# Editing a nanobody against an ACB domain-containing protein

The target was an ACB (acyl-CoA-binding) domain-containing protein from Protostomia, and the sequence used may represent just one domain of it.

Target sequence: MSTLDEQFLEYSEKVKHLKCRPGDDDLLELYGLFKQANEGDISEPAPFFIEFKAKAKWNAWNGRKGMSKEDAKKQYIEAATKCIEKYGMA

Starting nanobody (VHH) sequence: ELQLVESGGGLVQAGGSLTVSCAASGFSILLMDLHWSRQAPGKERELVATIPYNGGTDYADTVKGRFTISRDNAKNTLYLQMNSLKPEDTAMYYCARRDFFEPGKLYWGQGTQVTVSG

This is the structural model for those sequences.
Amino acid sequence: MSTLDEQFLEYSEKVKHLKCRPGDDDLLELYGLFKQANEGDISEPAPFFIEFKAKAKWNAWNGRKGMSKEDAKKQYIEAATKCIEKYGMA
Amino acid sequence: ELQLVESGGGLVQAGGSLTVSCAASGFSILLMDLHWSRQAPGKERELVATIPYNGGTDYADTVKGRFTISRDNAKNTLYLQMNSLKPEDTAMYYCARRDFFEPGKLYWGQGTQVTVSG
């Protein structure tokens, strides 16, 4: 496991322990990068109309199409760092 | 070990009130969608109440106005306040969680028995 992989896992856990709930835009950025880092390009069709959050999540992931898993991990760590600074750790 | 542990169930007379709790350990509920479901003997498990990570609540028609779902992220605990209980509310009550980042995975607790007599 690389140092980048270790940092990605560390920050994935840290964002679950923020002092308060992040705003939706911050959460969607983290989500899109998380899915791209773990699974690569989205291959799922756009979700049914049931929930606006499901469509927003799909869009956040789909907008990262073409980004390498390595780059997604780096950008995730950067976004998570900004969230930690903004919201504080619990 | 990641656990959801329900408690607070028991025997209560019709018209009475009861609060059941669901304590999470080994993980934070901060970014989780949570819900209560129930299963009466011989019946299928049914959704009772939901509380997403952002606090919007929804209820099954059969409990609306009588039950209140709530969460305390600082205590890492989910609650269900049940008022005006009826014998039909008798069931095993389960809490469940779904992670914001992995919405396809649903995890359940072991359940707590609520029995409404009368």
């Amino acid at each position: 496991m690389s140092t980048l992989d270790e940092q990605f896992l560390e920050y994935s856990e840290k964002v679950k322990h923020l002092k308060c709930r992040p705003g939706d835009d911050d959460l969607l950025e983290l989500y899109g990068l998380f899915k791209q880092a773990n699974e690569g390009d989205i291959s799922e069709p756009a979700p049914f109309f049931i929930e606006f959050k499901a469509k927003a999540k799909w869009n956040a992931w789909n907008g990262r199409k073409g980004m390498s898993k390595e780059d997604a991990k780096k950008q995730y760590i950067e976004a998570a760092t900004k969230c930690i600074e903004k919201y504080g750790m619990a | 070990e990641l656990q959801l542990v329900e408690s607070g169930g028991g025997l209560v007379q019709a018209g009475g009130s009861l609060t059941v709790s669901c304590a999470a350990s080994g993980f934070s509920i901060l970014l989780m969608d949570l819900h209560w479901s129930r299963q009466a003997p011989g019946k299928e498990r049914e959704l009772v109440a939901t509380i997403p990570y952002n606090g919007g609540t929804d209820y099954a028609d059969t409990v609306k106005g009588r039950f209140t779902i709530s969460r305390d992220n600082a205590k890492n605990t989910l609650y269900l306040q049940m008022n005006s209980l009826k014998p039909e509310d008798t069931a095993m009550y389960y809490c469940a969680r779904r992670d914001f980042f992995e919405p396809g995975k649903l995890y359940w607790g072991q359940g707590t028995q609520v029995t409404v007599s009368g």

The site lay mostly on helices, with some loop residues, between target Val15 and Trp61. It mixed aliphatic, aromatic and charged side chains. Numbering is sequential along each chain and follows no antibody scheme.

Every structure and effect described here was computed by a predictive model rather than measured. Each step applied a pair of edits to the baseline, the best design up to that point, and was judged against it.

## Step 1: Tyr53Gln/Phe101Trp

Binder Tyr53 in CDR2 became a polar glutamine, and Phe101 in CDR3 became a larger tryptophan. The starting nanobody could not be placed reliably on the target, so neither old residue had assignable partners. Predicted affinity was lower. The variant's placement was also uncertain, leaving no contacts to explain the drop.

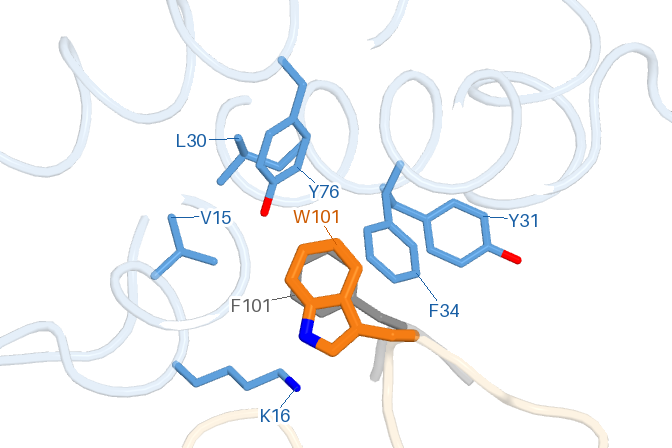
Binder Phe101Trp near target Val15, Leu30, Tyr31 and Phe34, with the old side chain gray, the new one orange and target residues blue. Throughout, dashed lines are the polar contacts of just the one model drawn; the description keeps to bonds found in a majority of the models.

## Step 2: Tyr53Thr/Phe101Trp

The same tryptophan was paired with a small, branched threonine at binder position 53, again replacing residues with unknown contacts. The pair was expected to reduce affinity. No dependable binding geometry emerged, and the start remained the baseline.

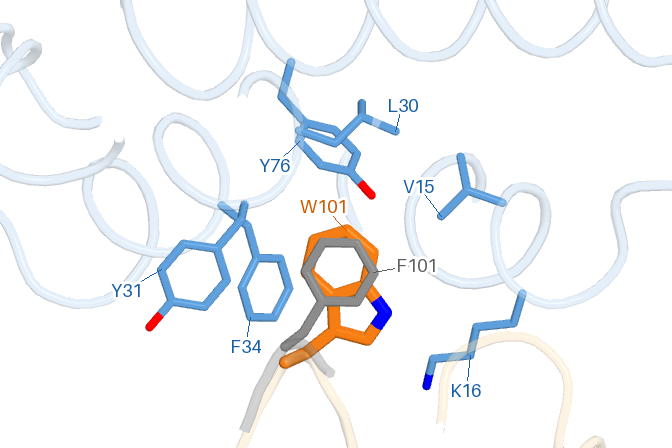
Binder Phe101Trp with target Val15, Tyr31, Phe34 and Tyr76.

## Step 3: Leu30Val/Gly55Tyr

Binder Leu30 in CDR1 was shortened to valine, while Gly55 in CDR2 gained an aromatic side chain. Neither had established partners. These edits were expected to hurt, and with the complex still poorly defined, the cause stayed unknown.

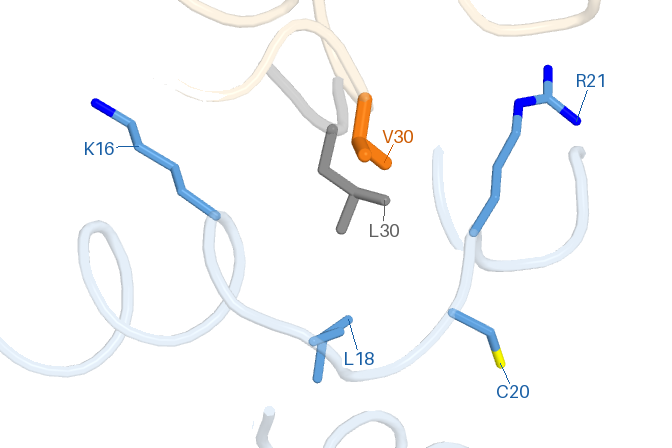
Binder Leu30Val beside target Lys16, Leu18, Cys20 and Arg21.

## Step 4: Leu30Tyr/Phe101Trp

Binder Leu30 and Phe101, still without known contacts, both gave way to larger aromatic residues. This was predicted to diminish binding. The added ring surface did not settle the nanobody on the target.

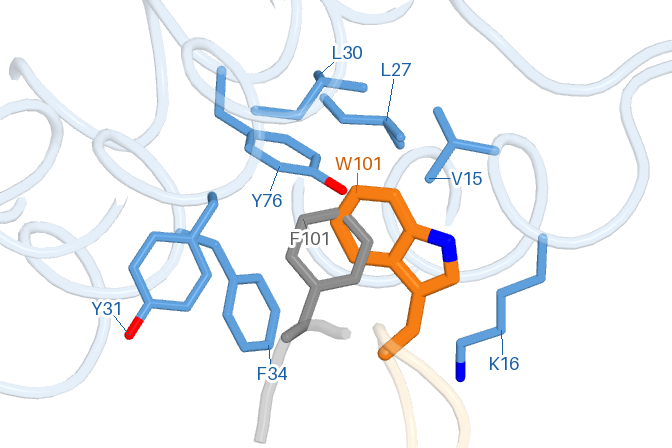
Binder Phe101Trp among target Leu27, Leu30, Tyr31 and Phe34.

## Step 5: Phe101Leu/Pro103Trp

In the binder's CDR3, whose contacts remained undefined, Phe101 became leucine and the rigid Pro103 became tryptophan. Predicted affinity came out lower. The modelled complex was too uncertain to suggest why, and the starting design was retained.

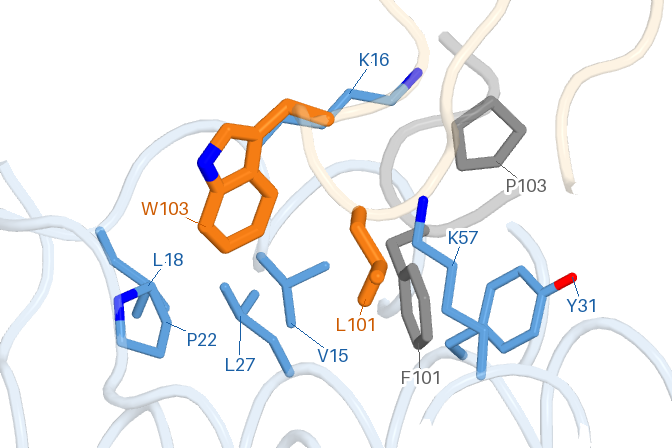
Binder Phe101Leu/Pro103Trp, with the old binder laid onto the new pose, near target Val15, Leu27, Tyr31 and Lys57.

## Step 6: Tyr53Glu/Pro103Asp

Acidic residues replaced binder Tyr53 and Pro103, neither of which had identifiable partners. The pair was expected to enhance affinity and became the baseline.

The nanobody now took up a well-defined position. Its Glu53 formed salt bridges with target Arg21 and Lys53 and lay against that lysine. Its Asp103 rested on target Tyr31, hydrogen-bonded to it, and formed salt bridges with target Lys35 and Lys57. Carboxylates meeting two basic patches probably fixed the orientation. That would fit the lack of a clear pose with neutral glutamine or threonine at position 53, although neither acid was tested alone.

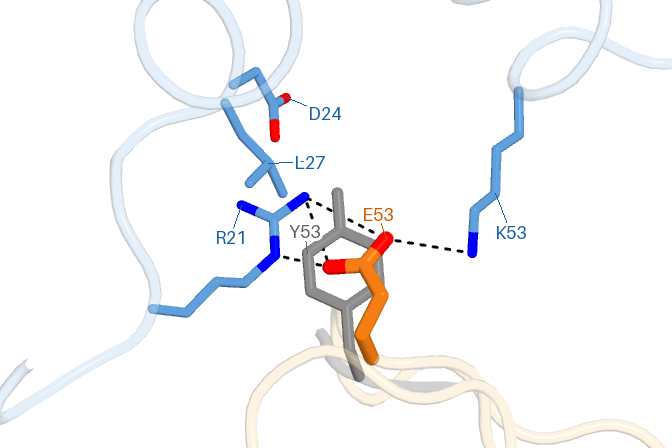
Binder Tyr53Glu with target Arg21, Asp24, Leu27 and Lys53.

## Step 7: Asn54Trp/Phe100Tyr

Binder Asn54 in CDR2, which leaned on target Arg21, became tryptophan, and Phe100 in CDR3 gained a hydroxyl. That phenylalanine had sat among target Leu27, Tyr31, Lys53 and Lys57, with a backbone hydrogen bond to the last. Predicted affinity was far lower, and the edits were dropped. The defined pose disappeared. A hydroxyl may have been costly to bury, or the tryptophan may have crowded the arginine.

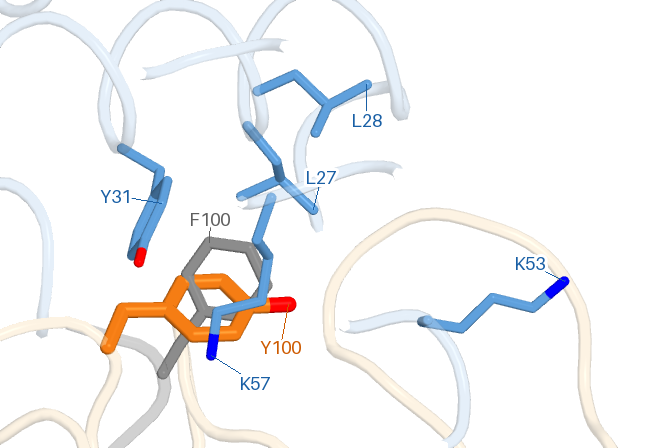
Binder Phe100Tyr among target Leu27, Leu28, Tyr31, Lys53 and Lys57.

## Step 8: Leu30Ile/Asn54Asp

Binder Leu30, in contact with target Leu18 and Cys20, became isoleucine, and Asn54, against target Arg21, became aspartate. The combination was expected to hurt, so the baseline stood.

Ile30 shifted to target Cys20 and Arg21, while neighboring binder Leu31 traded target Arg21 for Val15. Asp54 only grazed Arg21, so the added acid earned no salt bridge. Branching closer to the backbone at position 30 may have disturbed the fit of CDR1.

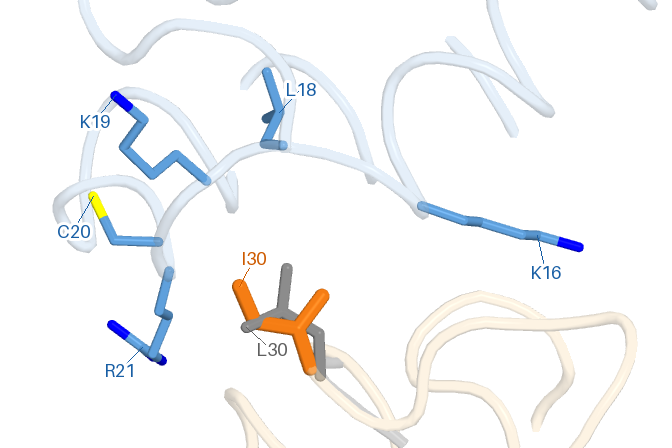
Binder Leu30Ile alongside target Leu18, Lys19, Cys20 and Arg21.

## Step 9: Ser28Pro/Pro52Glu

Binder Ser28 in CDR1, hydrogen-bonded to the backbone of target Lys16, became proline. Pro52 in CDR2, which just brushed target Lys53, became glutamate. Together they were predicted to boost binding, and both were carried forward.

Pro28 nestled against target Lys16 and His17, whereas Glu52 still hardly reached target Lys53. Binder Glu53 lost its packing against that lysine, and binder Asp99 lost a salt bridge to target Lys16. Proline may have compensated by stiffening CDR1 in a suitable shape, but its share could not be separated.

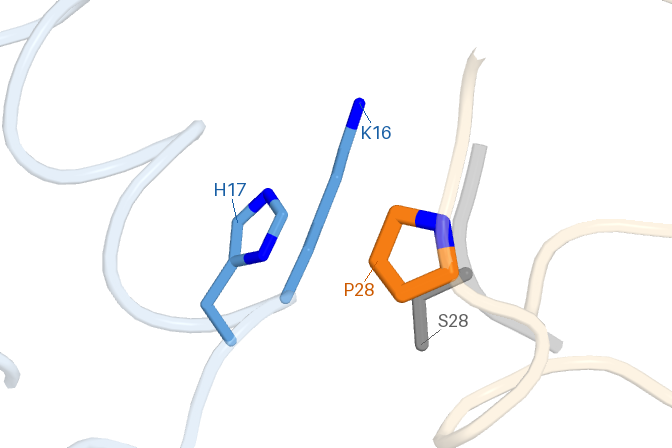
Binder Ser28Pro next to target Lys16 and His17.

## Step 10: Leu30Gln/Asp103Glu

Glutamine replaced binder Leu30, which had touched target Leu18 and Cys20. Binder Asp103, the partner of target Tyr31, Lys35 and Lys57, was lengthened by one carbon. The edits were expected to reduce affinity sharply and were discarded. No reliable pose remained. Position 30 may have needed a nonpolar side chain, or position 103 may have depended on reach as well as charge.

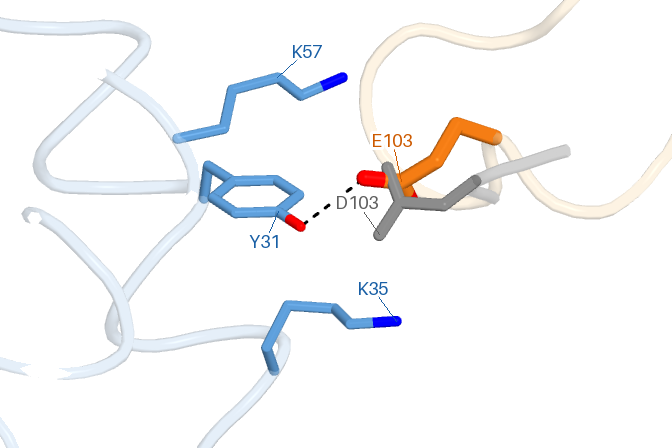
Binder Asp103Glu with target Tyr31, Lys35 and Lys57.

## Step 11: Pro28Leu/Asp33Ile

In CDR1, binder Pro28, lying against target Lys16 and His17, became leucine, and Asp33, salt-bridged to target Lys53, became isoleucine. Predicted affinity was much lower than the baseline's.

Leu28 kept only target His17, and Ile33 found no lasting partner. Target Lys53 also lost its salt bridge with binder Glu53 and its packing with binder Phe100. Binder Leu31 and Phe101 picked up target Val15, but this apparently could not offset the unravelling around the lysine.

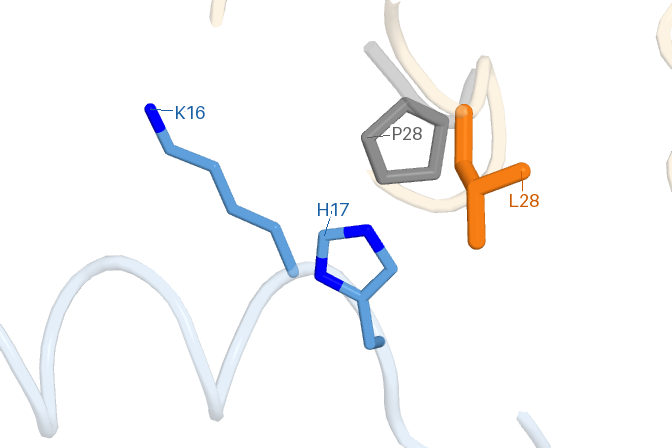
Binder Pro28Leu beside target Lys16 and His17.

## Step 12: Leu30Val/Phe101Ile

Binder Leu30, against target Leu18 and Cys20, became valine. Binder Phe101, whose ring met target Leu30, Tyr31 and Phe34, became isoleucine. This was predicted to diminish binding greatly, and the baseline was kept. The nanobody could no longer be placed with confidence. Both replacements were hydrophobic, which suggested that size and shape mattered too.

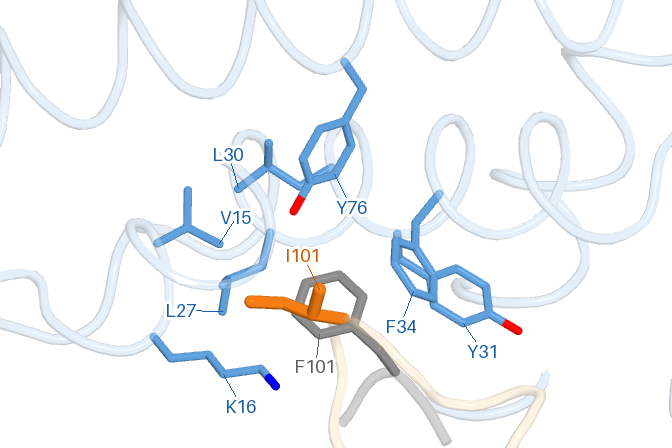
Binder Phe101Ile among target Val15, Leu27, Leu30, Tyr31 and Phe34.

## Step 13: Leu31Phe/Asp103Pro

Binder Leu31 in CDR1, then touching target Leu27, grew to phenylalanine. Binder Asp103, bonded to target Tyr31, Lys35 and Lys57, reverted to proline. The pair was expected to hurt badly and was set aside. The pose became uncertain, plausibly because proline could not supply the carboxylate's interactions, though the bulkier ring may have contributed.

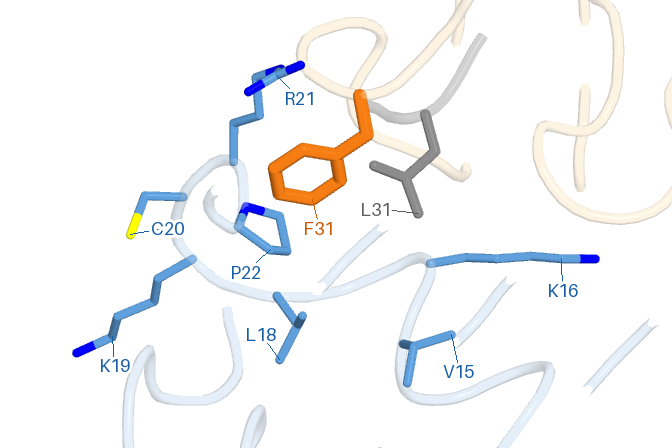
Binder Leu31Phe near target Val15, Leu18, Arg21 and Pro22.

## Step 14: Pro28Asn/Leu30Ile

Asparagine replaced binder Pro28 at target Lys16 and His17, and isoleucine replaced binder Leu30 at target Leu18 and Cys20. Predicted affinity fell far below the baseline's.

Asn28 only skimmed target Lys16, His17 and Leu18. Ile30 moved to target Cys20 and Arg21, as in step 8, and binder Leu31 and Phe101 gained target Val15. The repeated shift suggested that isoleucine seated CDR1 less well, perhaps compounded by the loss of proline's rigidity.

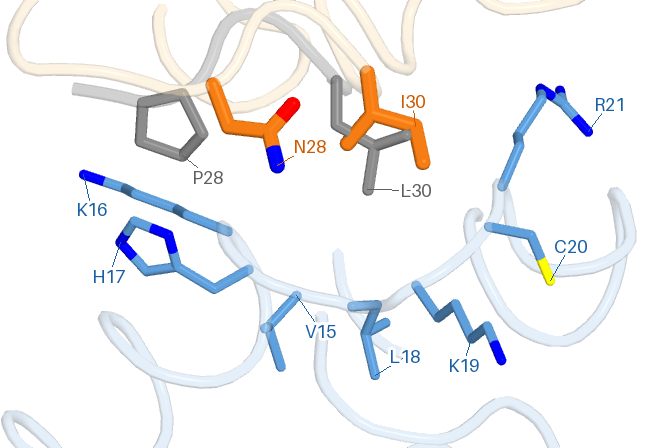
Binder Pro28Asn/Leu30Ile along target residues Val15 to Arg21.

## Step 15: Thr57Ile/Asp58Tyr

Binder Thr57 and Asp58, CDR2 residues with no persistent target contact, became isoleucine and tyrosine. The edits were expected to help and joined the baseline. Neither new residue engaged the target, and binder Asn54 stopped resting on target Arg21, so the contacts did not explain the gain.

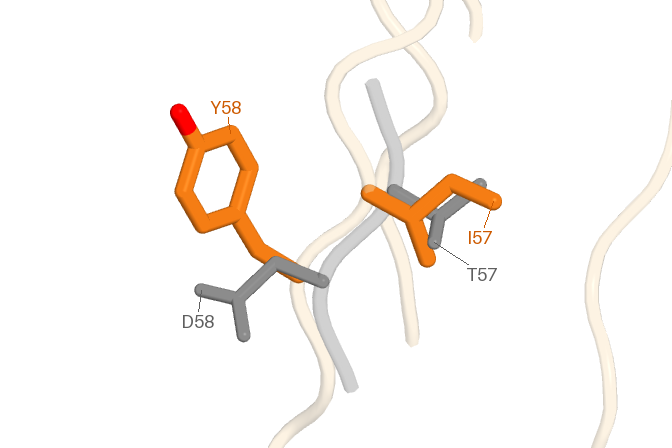
Binder Thr57Ile/Asp58Tyr, with no target residue close enough to be drawn.

## Step 16: Gly56Asn/Gly104Arg

Two binder glycines without stable target partners received side chains: asparagine at 56 in CDR2 and arginine at 104 in CDR3. Predicted affinity was higher, making this the new baseline.

Asn56 made no consistent contact, but Arg104 formed salt bridges with target Glu39 and Glu44, despite lying near the like-charged target Lys35. Binder Phe101 also gained target Leu27, and binder Glu102 settled against target Phe34. Reaching the acidic pair probably outweighed the repulsion, although an indirect effect of Asn56 remained possible.

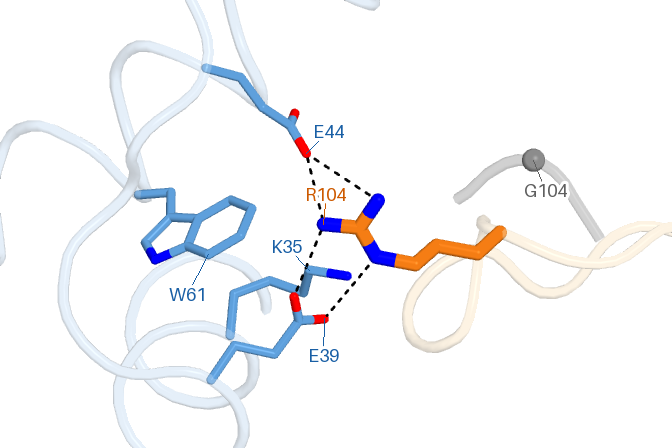
Binder Gly104Arg with target Lys35, Glu39, Glu44 and Trp61.

## Step 17: Leu31Lys/Asp103Arg

Binder Leu31, by now against target Val15, Arg21 and Leu27, became lysine. Binder Asp103, still paired with target Tyr31, Lys35 and Lys57, became arginine. These edits were expected to reduce affinity severely and were not kept. The model gave no trustworthy pose, most likely because positive charges had been placed opposite basic target residues at the cost of salt bridges and nonpolar packing.

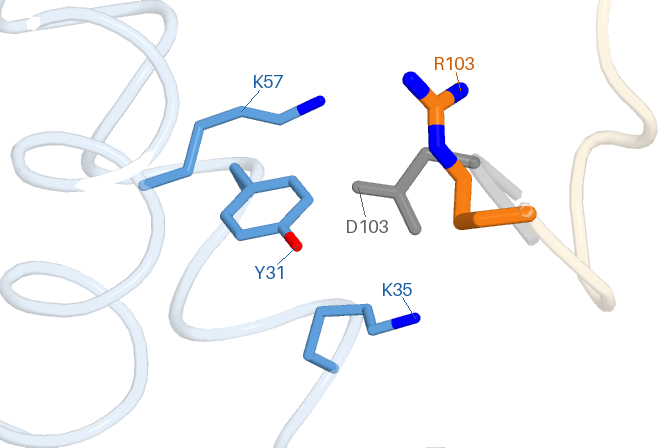
Binder Asp103Arg, with the variant laid onto the earlier design's pose, beside target Tyr31, Lys35 and Lys57.

## The resulting design

The best design was that of step 16, carrying Ser28Pro/Pro52Glu/Tyr53Glu/Gly56Asn/Thr57Ile/Asp58Tyr/Pro103Asp/Gly104Arg. Its predicted affinity was far higher than the start's, and its interface was modelled with confidence.

Final sequence: ELQLVESGGGLVQAGGSLTVSCAASGFPILLMDLHWSRQAPGKERELVATIEENGNIYYADTVKGRFTISRDNAKNTLYLQMNSLKPEDTAMYYCARRDFFEDRKLYWGQGTQVTVSG

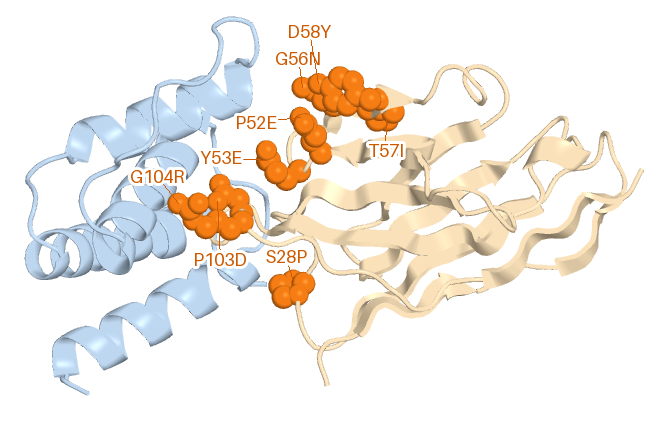
The whole final complex, with the target pale blue, the binder pale orange and side chains that differ from the start as orange spheres.

## What this target wanted from a binder

Because edits came in pairs, preferences at single positions remained inferences. The predictions favored charges matched to their local partners: binder Asp33 and Glu53 at target Lys53, with Glu53 also reaching target Arg21; a short acid at binder 103 for target Tyr31, Lys35 and Lys57; and arginine at binder 104 for target Glu39 and Glu44.

They also favored phenylalanines at binder 100 and 101, covering the helical surface around target Leu27, Tyr31 and Phe34. In CDR1, proline at 28 suited target Lys16 and His17, while leucines at 30 and 31 fitted against target Val15, Leu18, Cys20, Arg21 and Leu27.

The predictions disfavored pairs that resized either phenylalanine, removed Asp33, replaced Pro28 or Asp103, or put beta-branched, aromatic or polar residues in place of the CDR1 leucines. Even pairs containing conservative swaps, such as leucine to isoleucine or aspartate to glutamate, lowered predicted affinity, so side-chain shape and length appeared worth preserving along with chemistry.